# An antibody Fv against CutA

The target is CutA, a bacterial divalent-cation tolerance protein. The binding site combines strands bearing aromatic and acidic side chains, a helix, and the loop that follows it.

Target sequence: MKIYLFLSTAGSEREGKKIARHLVEEGLAACVNIVPRISSFFFWEGKLAQEKEVLILGKAEGKKLNKIKGHIQSMHSYSLPEILFFKVDGGEKRYLRWVARKGGGKVQKRG

Starting antibody Fv: VH: QVQLQQPGSELVRPGASVKLSCKASGYFHRRQDIHWVKQRPGQGLEWIGNILIIFRQINYNEKFKRKATLTVDTSSNTAYMELSSLTSEDSAVYFCTVGKSDYWGQGTSVTVSS VL: DVVMTQTPLSLPVSLGDQASISCRSSQSLDQKNGLPSLHWYLQKPGQSPKLLIYKASLRSSGVPDRFSGSGSGTDFTLKISRVEAEDLGVYFCSQNLQNVQTFGGGTKLEIK

This is the structural model for those sequences.
């Protein structure tokens, strides 16, 4: 059982929440946090740039990462979205087990 | 969210070139790409290519590789497509669109006429 | 290139009917991520195309839930559960597997 954090950014809170809802509803991520106001600083074309973005931070089982990447890429308004994975080296065991269970499959529905 | 402004029409002579513009109302995000699509009268849609702004990375439909040249000027927030060696078969409406075709310009009608 | 074939070419309907449009590709559009590289557009007369459905089944922003997409592999369907007047126009499917996009020939949704 390997648990990961994944990180992405979006240009708006509406977009970030849409992605987060989708990943949880599809059973790809156990939980996705939205930080609605971040400042991104970077050099672009020789100049220091700054833009306001939204941080997307989620928890999922490692076997879901390729699907998570593909779903974020598909839904994202950027053609080249930021998507990073961080392996979790440890944590509270019951929480990690919960992440593995929730990230392991879709929510079952009658019908 | 982003509006794309294209000239309504261009009248050009055979053998000439034309440079079509696509101006964003705000700015093009560096992580977006811009696509160009051709539609001849009474016909379907043909994808010409795209340009990924951050790297100026271009993918062309092979059919258009010798016909079209895509560029972007981030200082003016304008994407360009230059069509060369124009013939009557290049008479069409040309659309620009941002990202995954979420926003489309209104199109430029190019007429190649003697 | 991946060839996209739409049927029917013309689909006459009455307002309120259910409509169904088929799109078939010359090769599988499935991807490892479970999201096929198949998209649907509506173009009304004198207008630019508008994205309705992407990745076979995901609705674009602002698209009513009476539009639904389904399918996998080479066979895809767009359904409109209750056709309204603003739904009339030409529907195109497209694929962009391997960063090369091609479109179907279109299906005209029109009043009987």
């Amino acid at each position: 059982m390997k648990i990961y954090l994944f990180l992405s950014t979006a240009g708006s809170e509406r977009e970030g929440k849409k992605i987060a809802r989708h990943l949880v509803e599809e059973g790809l991520a156990a939980c996705v946090n939205i930080v609605p106001r971040i400042s991104s600083f970077f050099f672009w074309e020789g100049k220091l740039a700054q833009e306001k973005e939204v941080l997307i931070l989620g928890k999922a089982e490692g076997k879901k990462l390729n699907k998570i990447k593909g779903h974020i890429q598909s839904m994202h308004s950027y053609s080249l979205p930021e998507i990073l994975f961080f392996k979790v080296d440890g944590g509270e065991k019951r929480y990690l087990r919960w992440v593995a269970r929730k990230g392991g499959g879709k929510v079952q529905k009658r019908g | 969210q982003v509006q794309l402004q294209q000239p309504g029409s261009e009248l050009v002579r055979p053998g000439a070139s034309v440079k079509l513009s696509c101006k964003a109302s705000g700015y093009f995000h560096r992580r977006q790409d811009i696509h160009w699509v051709k539609q001849r009268p009474g016909q379907g849609l043909e994808w010409i290519g795209n340009i990924l702004i951050i790297f100026r990375q271009i993918n062309y439909n092979e059919k258009f590789k010798r016909k079209a040249t895509l560029t972007v000027d981030t200082s003016s927030n304008t994407a360009y497509m230059e069509l060369s060696s124009l013939t009557s078969e290049d008479s069409a409406v040309y659309f620009c669109t941002v990202g995954k075709s979420d926003y489309w310009g209104q199109g430029t009608s190019v007429t190649v006429s003697s | 290139d991946v060839v996209m074939t739409q049927t029917p070419l013309s689909l006459p309907v009455s307002l309120g009917d259910q409509a169904s449009i088929s799109c078939r590709s010359s090769q599988s559009l499935d991807q490892k991520n479970g999201l096929p590289s198949l998209h649907w557009y509506l173009q009304k007369p004198g207008q630019s195309p508008k994205l309705l459905i992407y990745k076979a089944s995901l609705r674009s922003s602002g698209v009513p839930d009476r539009f639904s997409g389904s399918g996998s592999g080479t066979d895809f369907t767009l359904k409109i559960s209750r056709v309204e007047a603003e739904d009339l126009g030409v529907y195109f499917c497209s694929q962009n597997l391997q960063n090369v996009q091609t479109f179907g020939g279109g299906t005209k949704l029109e009043i009987k």

All structures and outcomes here are computed, and none has been checked by experiment. Binder residues are marked heavy or light and numbered sequentially along each chain; all others belong to CutA. Each round modifies the incumbent, the best design so far, and is compared with it.

## The target's loop and strands

What is the predicted effect on binding of heavy lysine 100 to serine with light tyrosine 54 to phenylalanine?

Decline, and a large one. In the starting design, heavy Lys100 hydrogen bonds to the backbone of Gln73 and His76, while light Tyr54 rests against Ser74 and Met75. Serine may be too short to reach that backbone, but the variant cannot be placed reliably, so the cause is uncertain.

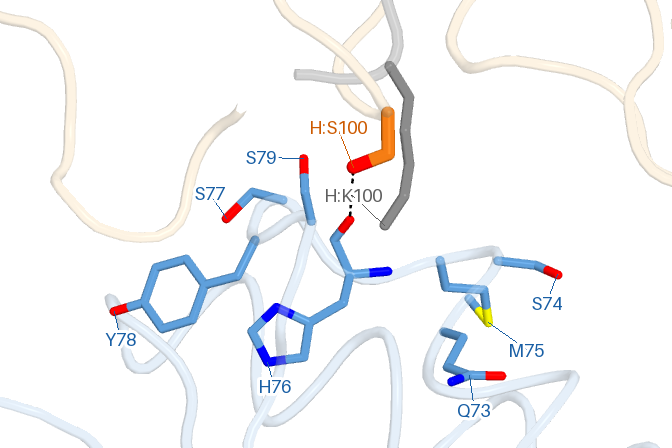
Heavy lysine 100 to serine, with the old side chain gray, the new one orange, and target residues Gln73 through Ser79 blue. Dashes in these pictures mark polar contacts in a single prediction; some don't hold up in repeat predictions, and the text doesn't count them.

Might heavy arginine 30 to lysine with light leucine 35 to tyrosine make a weaker binder?

Yes, a far weaker one is predicted, with no dependable model of the complex. Heavy Arg30 lies against Phe42 and Trp44 and forms a salt bridge with Glu51; light Leu35 touches His71. Lysine keeps the charge but lacks the flat guanidinium group that suits aromatic rings, though either replacement could be responsible.

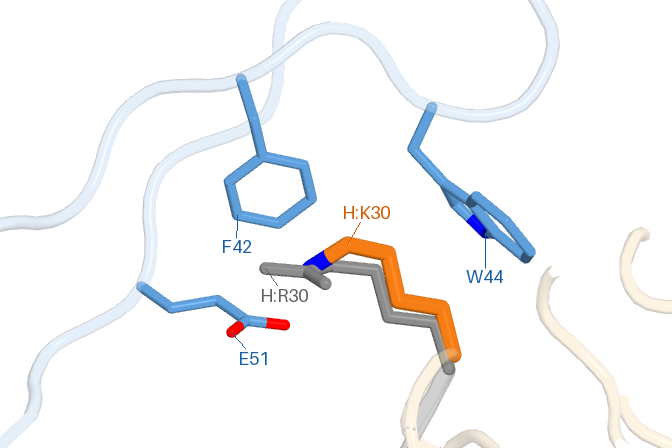
Heavy arginine 30 to lysine, beside target Phe42, Trp44 and Glu51.

Is binding compromised by changing heavy arginine 30 to asparagine, leucine 52 to glutamine, isoleucine 54 to valine and phenylalanine 55 to arginine?

Yes, predicted binding is severely compromised. Asparagine cannot form the Glu51 salt bridge, and the heavy Phe55 ring that meets Leu80 is gone. Heavy Leu52 and Ile54 only graze the target to begin with. The variant's placement is too uncertain to say more.

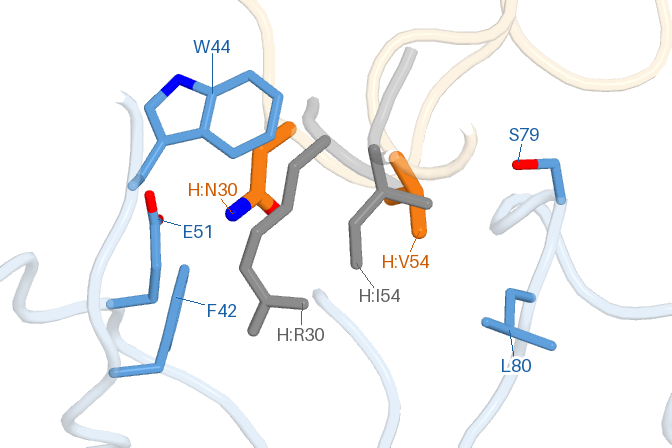
Heavy arginine 30 to asparagine and isoleucine 54 to valine, with target Phe42, Trp44, Glu51 and Leu80.

## The helix and adjoining loop

What, is the expected effect of light asparagine 33 to tyrosine with light glutamine 98 to asparagine?

None, roughly speaking, and the starting design stays. Light residue 33 trades contact with Gly70 for Asn66 and Lys67, perhaps an even exchange. Light residue 98 has no lasting contact in either form.

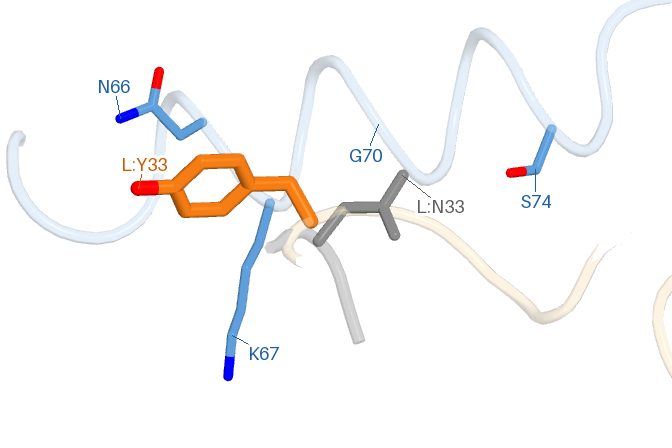
Light asparagine 33 to tyrosine, near target Asn66, Lys67, Gly70 and Ser74.

Would heavy arginine 31 to histidine with light leucine 35 to phenylalanine weaken the binder?

Yes, greatly, according to the prediction, which settles on no trustworthy arrangement. Heavy Arg31 lies along Tyr78 and Leu80, pairs its backbone with the target loop, and forms a salt bridge with Glu82. Shorter and mostly neutral, histidine probably loses that bridge, while light Phe35 may fit poorly beside His71.

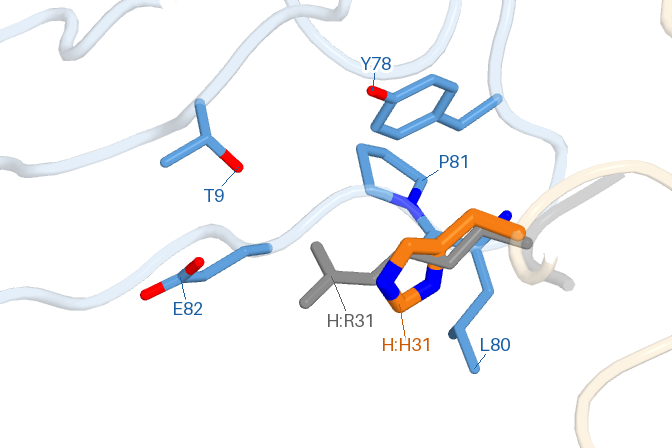
Heavy arginine 31 to histidine, among target Thr9, Tyr78, Leu80 and Glu82.

Does heavy aspartate 102 to arginine with light tyrosine 54 to phenylalanine compromise binding?

It doesn't; it strengthens predicted binding, and this design becomes the incumbent. Heavy Asp102 has no stable partner on the target, whereas arginine hydrogen bonds to the Met75 backbone. Light Phe54 keeps the contact with Met75 but loses Ser74. A long hydrogen-bond donor plausibly suits the exposed carbonyls at a helix end, although this round cannot divide the credit.

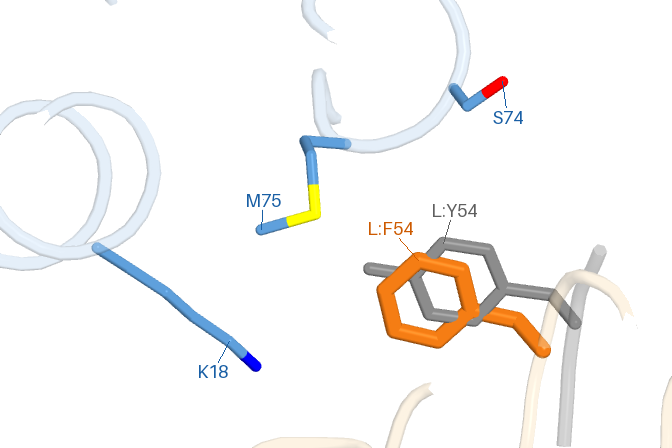
Light tyrosine 54 to phenylalanine, near target Lys18, Ser74 and Met75.

## Around the target's Trp44, Glu45 and Glu51

Which word describes the modelled binding effect of heavy arginine 30 to tyrosine, arginine 56 to leucine and glycine 99 to glutamine, plus light serine 57 to alanine?

Decline. Heavy Tyr30 still meets Phe42 and Trp44 but forfeits the Glu51 salt bridge, and heavy Leu56 loses arginine's contact with Trp44 and its bridge to Glu45. Heavy Gln99 settles against Ser77, while light residue 57 stays unengaged. The lost charge pairs probably outweigh the added packing.

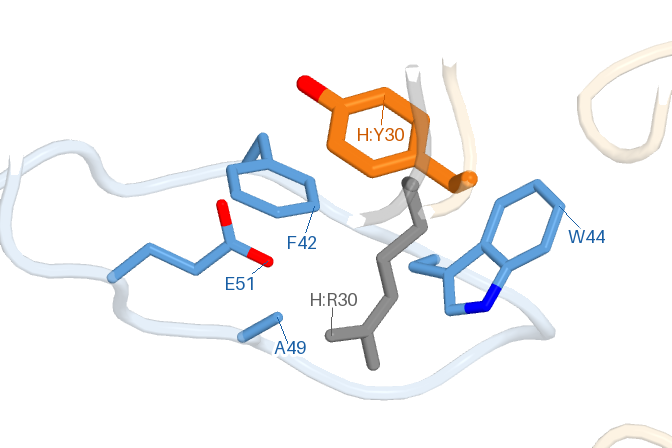
Heavy arginine 30 to tyrosine, beside target Phe42, Trp44 and Glu51.

Might heavy leucine 52 to tyrosine with heavy arginine 56 to isoleucine give a weaker binder?

Yes, a much weaker one is expected. Heavy Tyr52 reaches Leu80, where leucine only brushes Ser79, but heavy Ile56 holds neither Trp44 nor Glu45. A hydrophobic side chain seems a poor substitute for the salt bridge, and the bulky tyrosine may carry its own cost.

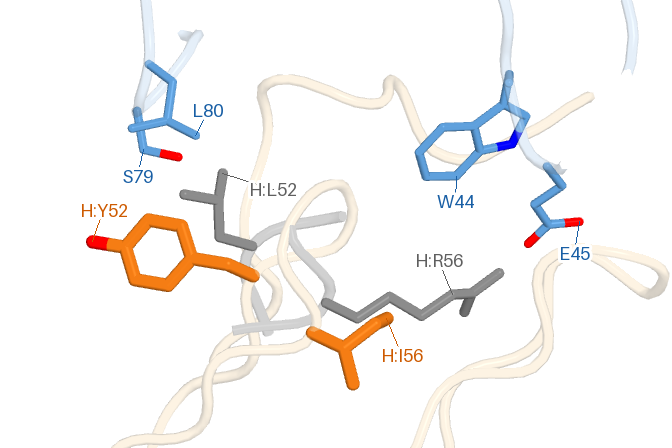
Heavy arginine 56 to isoleucine and leucine 52 to tyrosine, with target Trp44, Glu45, Ser79 and Leu80.

Does binding suffer from heavy tyrosine 27 to arginine, phenylalanine 28 to leucine and arginine 56 to threonine, plus light leucine 58 to asparagine?

Yes, computed binding suffers badly. Heavy Arg27 gains a salt bridge with Glu51 but drops tyrosine's bond to the Lys52 backbone, and heavy Thr56 loses Glu45. The faint contacts of heavy residue 28 and light residue 58 dwindle further. The new charge pair apparently cannot cover these losses.

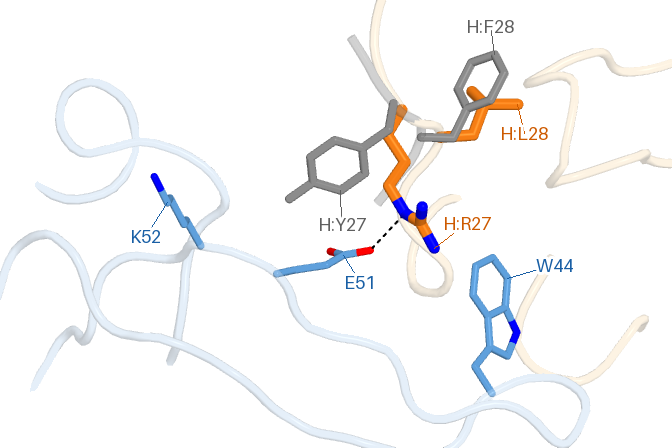
Heavy tyrosine 27 to arginine and phenylalanine 28 to leucine, near target Trp44, Glu51 and Lys52.

## The rim of the interface

What is predicted for heavy isoleucine 58 to threonine together with light glutamine 31 to glutamate, asparagine 33 to tyrosine and arginine 59 to lysine?

Improvement, and all four replacements carry forward. Light Tyr33 leans on Asn66 and Lys67, giving up asparagine's hydrogen bonds with Gly70, His71 and Ser74. Light Lys59 keeps a backbone bond to Lys18, while heavy residue 58 and light residue 31 remain without steady contacts. Elsewhere, heavy His29 gains hydrogen bonds to Glu51 and Tyr78. Since the same tyrosine appeared in an earlier neutral round, the contacts do not clearly explain the gain.

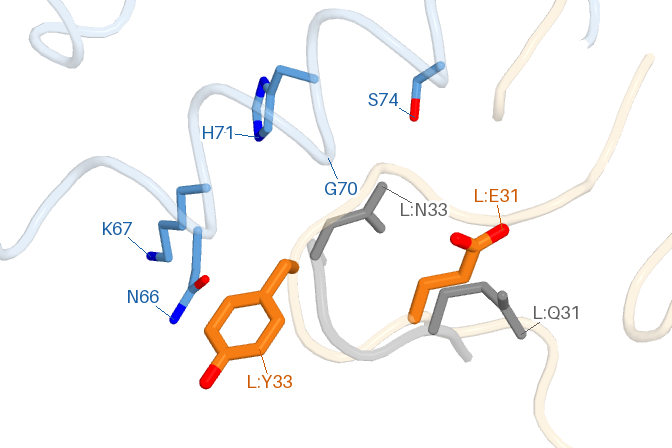
Light asparagine 33 to tyrosine and glutamine 31 to glutamate, with target Asn66, Lys67, Gly70, His71 and Ser74.

Would heavy glutamine 32 to serine with light leucine 58 to methionine leave the binder weaker?

Not weaker; stronger, in fact, by prediction, making this the new incumbent. Both original residues only skim the target. Now heavy Ser32 sits against Tyr78, light Met58 lies against His22 and Met75, and heavy Tyr27 gains hydrogen bonds with Ser77. The smaller serine may let the loops fit closer, and flexible methionine may reach where branched leucine cannot.

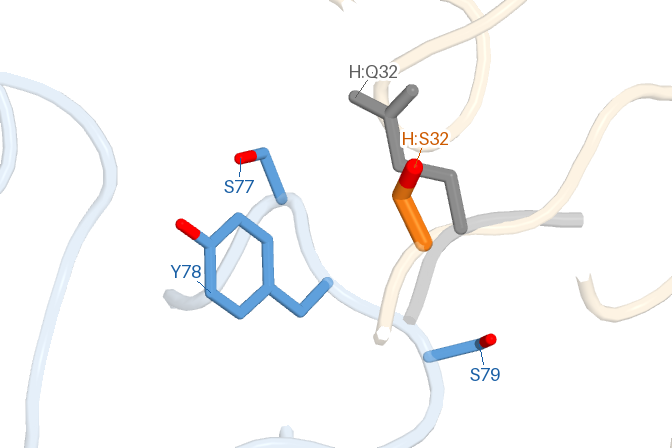
Heavy glutamine 32 to serine, beside target Ser77, Tyr78 and Ser79.

Is binding compromised by heavy serine 32 to isoleucine with light serine 60 to asparagine?

No, modelled binding is intact, though no better, so the incumbent stays. Heavy Ile32 also meets Tyr78, suggesting that this position needs neither a hydroxyl nor a side chain as small as serine. Light residue 60 only grazes Lys18 either way.

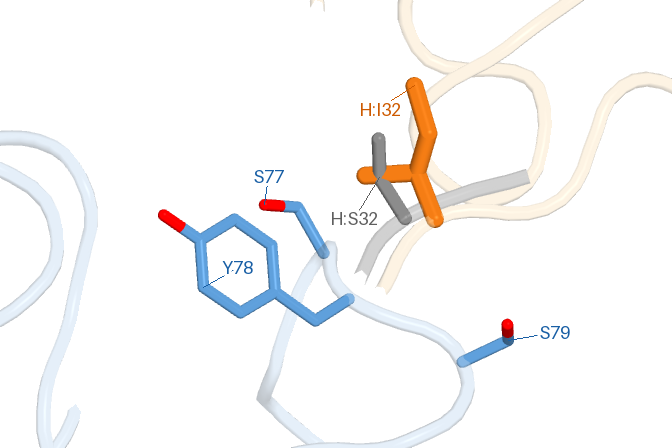
Heavy serine 32 to isoleucine, beside target Ser77, Tyr78 and Ser79.

## Light CDR1 and the helical face

Which word sums up the expected effect of heavy arginine 56 to asparagine with light tyrosine 33 to aspartate?

Decline, and a steep one. Neutral heavy Asn56 loses the Glu45 salt bridge, and the short light Asp33 touches Gly70 instead of Asn66 and Lys67. The result fits the other rounds that remove heavy Arg56, although the aspartate may contribute.

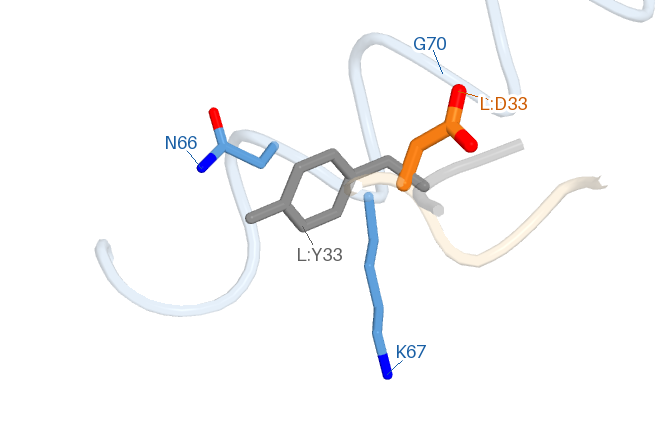
Light tyrosine 33 to aspartate, near target Asn66, Lys67 and Gly70.

Might heavy tyrosine 27 to asparagine with light leucine 35 to tyrosine weaken binding?

Yes, the prediction is a weaker binder. Heavy Asn27 loses the packing and hydrogen bonds with Ser77, probably for lack of reach. Light Tyr35 keeps His71 and the backbone bond to Ser74, but trades packing against Ser74 for His22.

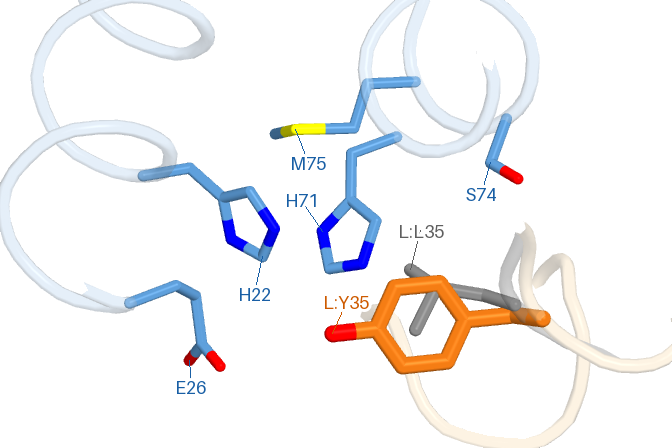
Light leucine 35 to tyrosine, among target His22, His71, Ser74 and Met75.

Does light leucine 35 to valine with light serine 61 to alanine compromise binding?

Yes, predicted binding is compromised. Light Leu35 fits against His71 and Ser74, whereas valine scarcely reaches them. Light residue 61 merely shifts a glancing contact from Lys18 to Arg14. Light Phe54 and Met58 also lose packing, suggesting a looser fit across the helices.

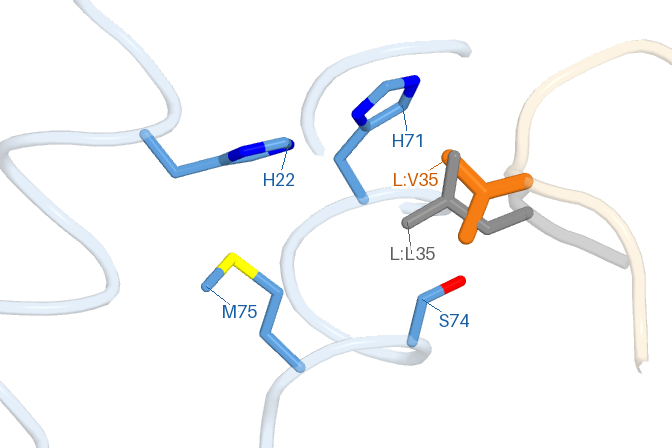
Light leucine 35 to valine, among target His22, His71, Ser74 and Met75.

## The whole interface

The best design is the incumbent formed by adding heavy Ser32 and light Met58. It also carries heavy Thr58 and Arg102 and light Glu31, Tyr33, Phe54 and Lys59. Its predicted binding is far better than the starting design's, and its interface is modelled with confidence.

Final sequence: VH: QVQLQQPGSELVRPGASVKLSCKASGYFHRRSDIHWVKQRPGQGLEWIGNILIIFRQTNYNEKFKRKATLTVDTSSNTAYMELSSLTSEDSAVYFCTVGKSRYWGQGTSVTVSS VL: DVVMTQTPLSLPVSLGDQASISCRSSQSLDEKYGLPSLHWYLQKPGQSPKLLIFKASMKSSGVPDRFSGSGSGTDFTLKISRVEAEDLGVYFCSQNLQNVQTFGGGTKLEIK

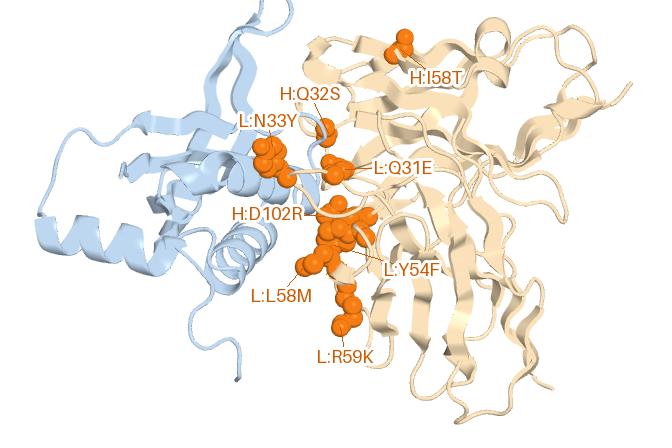
The final complex, with the target pale blue, the binder pale orange, and side chains that differ from the start as orange spheres.

What does CutA want from a binder?

The predictions favor long, positive side chains on the heavy chain. Heavy Arg30 pairs with Glu51 beside Phe42 and Trp44, heavy Arg31 with Glu53 and Glu82, and heavy Arg56 with Glu45. Heavy Lys100 and Arg102 bond to the target backbone where helix becomes loop. Along that loop, the favored design sets heavy Tyr27 against Ser77 and heavy Phe55 against Leu80, while heavy position 32 accepts serine or isoleucine. On the helices, the predictions favor hydrophobic packing from light Leu35, Phe54 and Met58.

They disfavor replacing heavy Arg30 or Arg56, or making light Leu35 shorter or aromatic, since every such round fares worse. Thinner evidence argues for keeping heavy Tyr27, Arg31 and Lys100. Because the replacements always come in groups, each of these preferences remains an inference.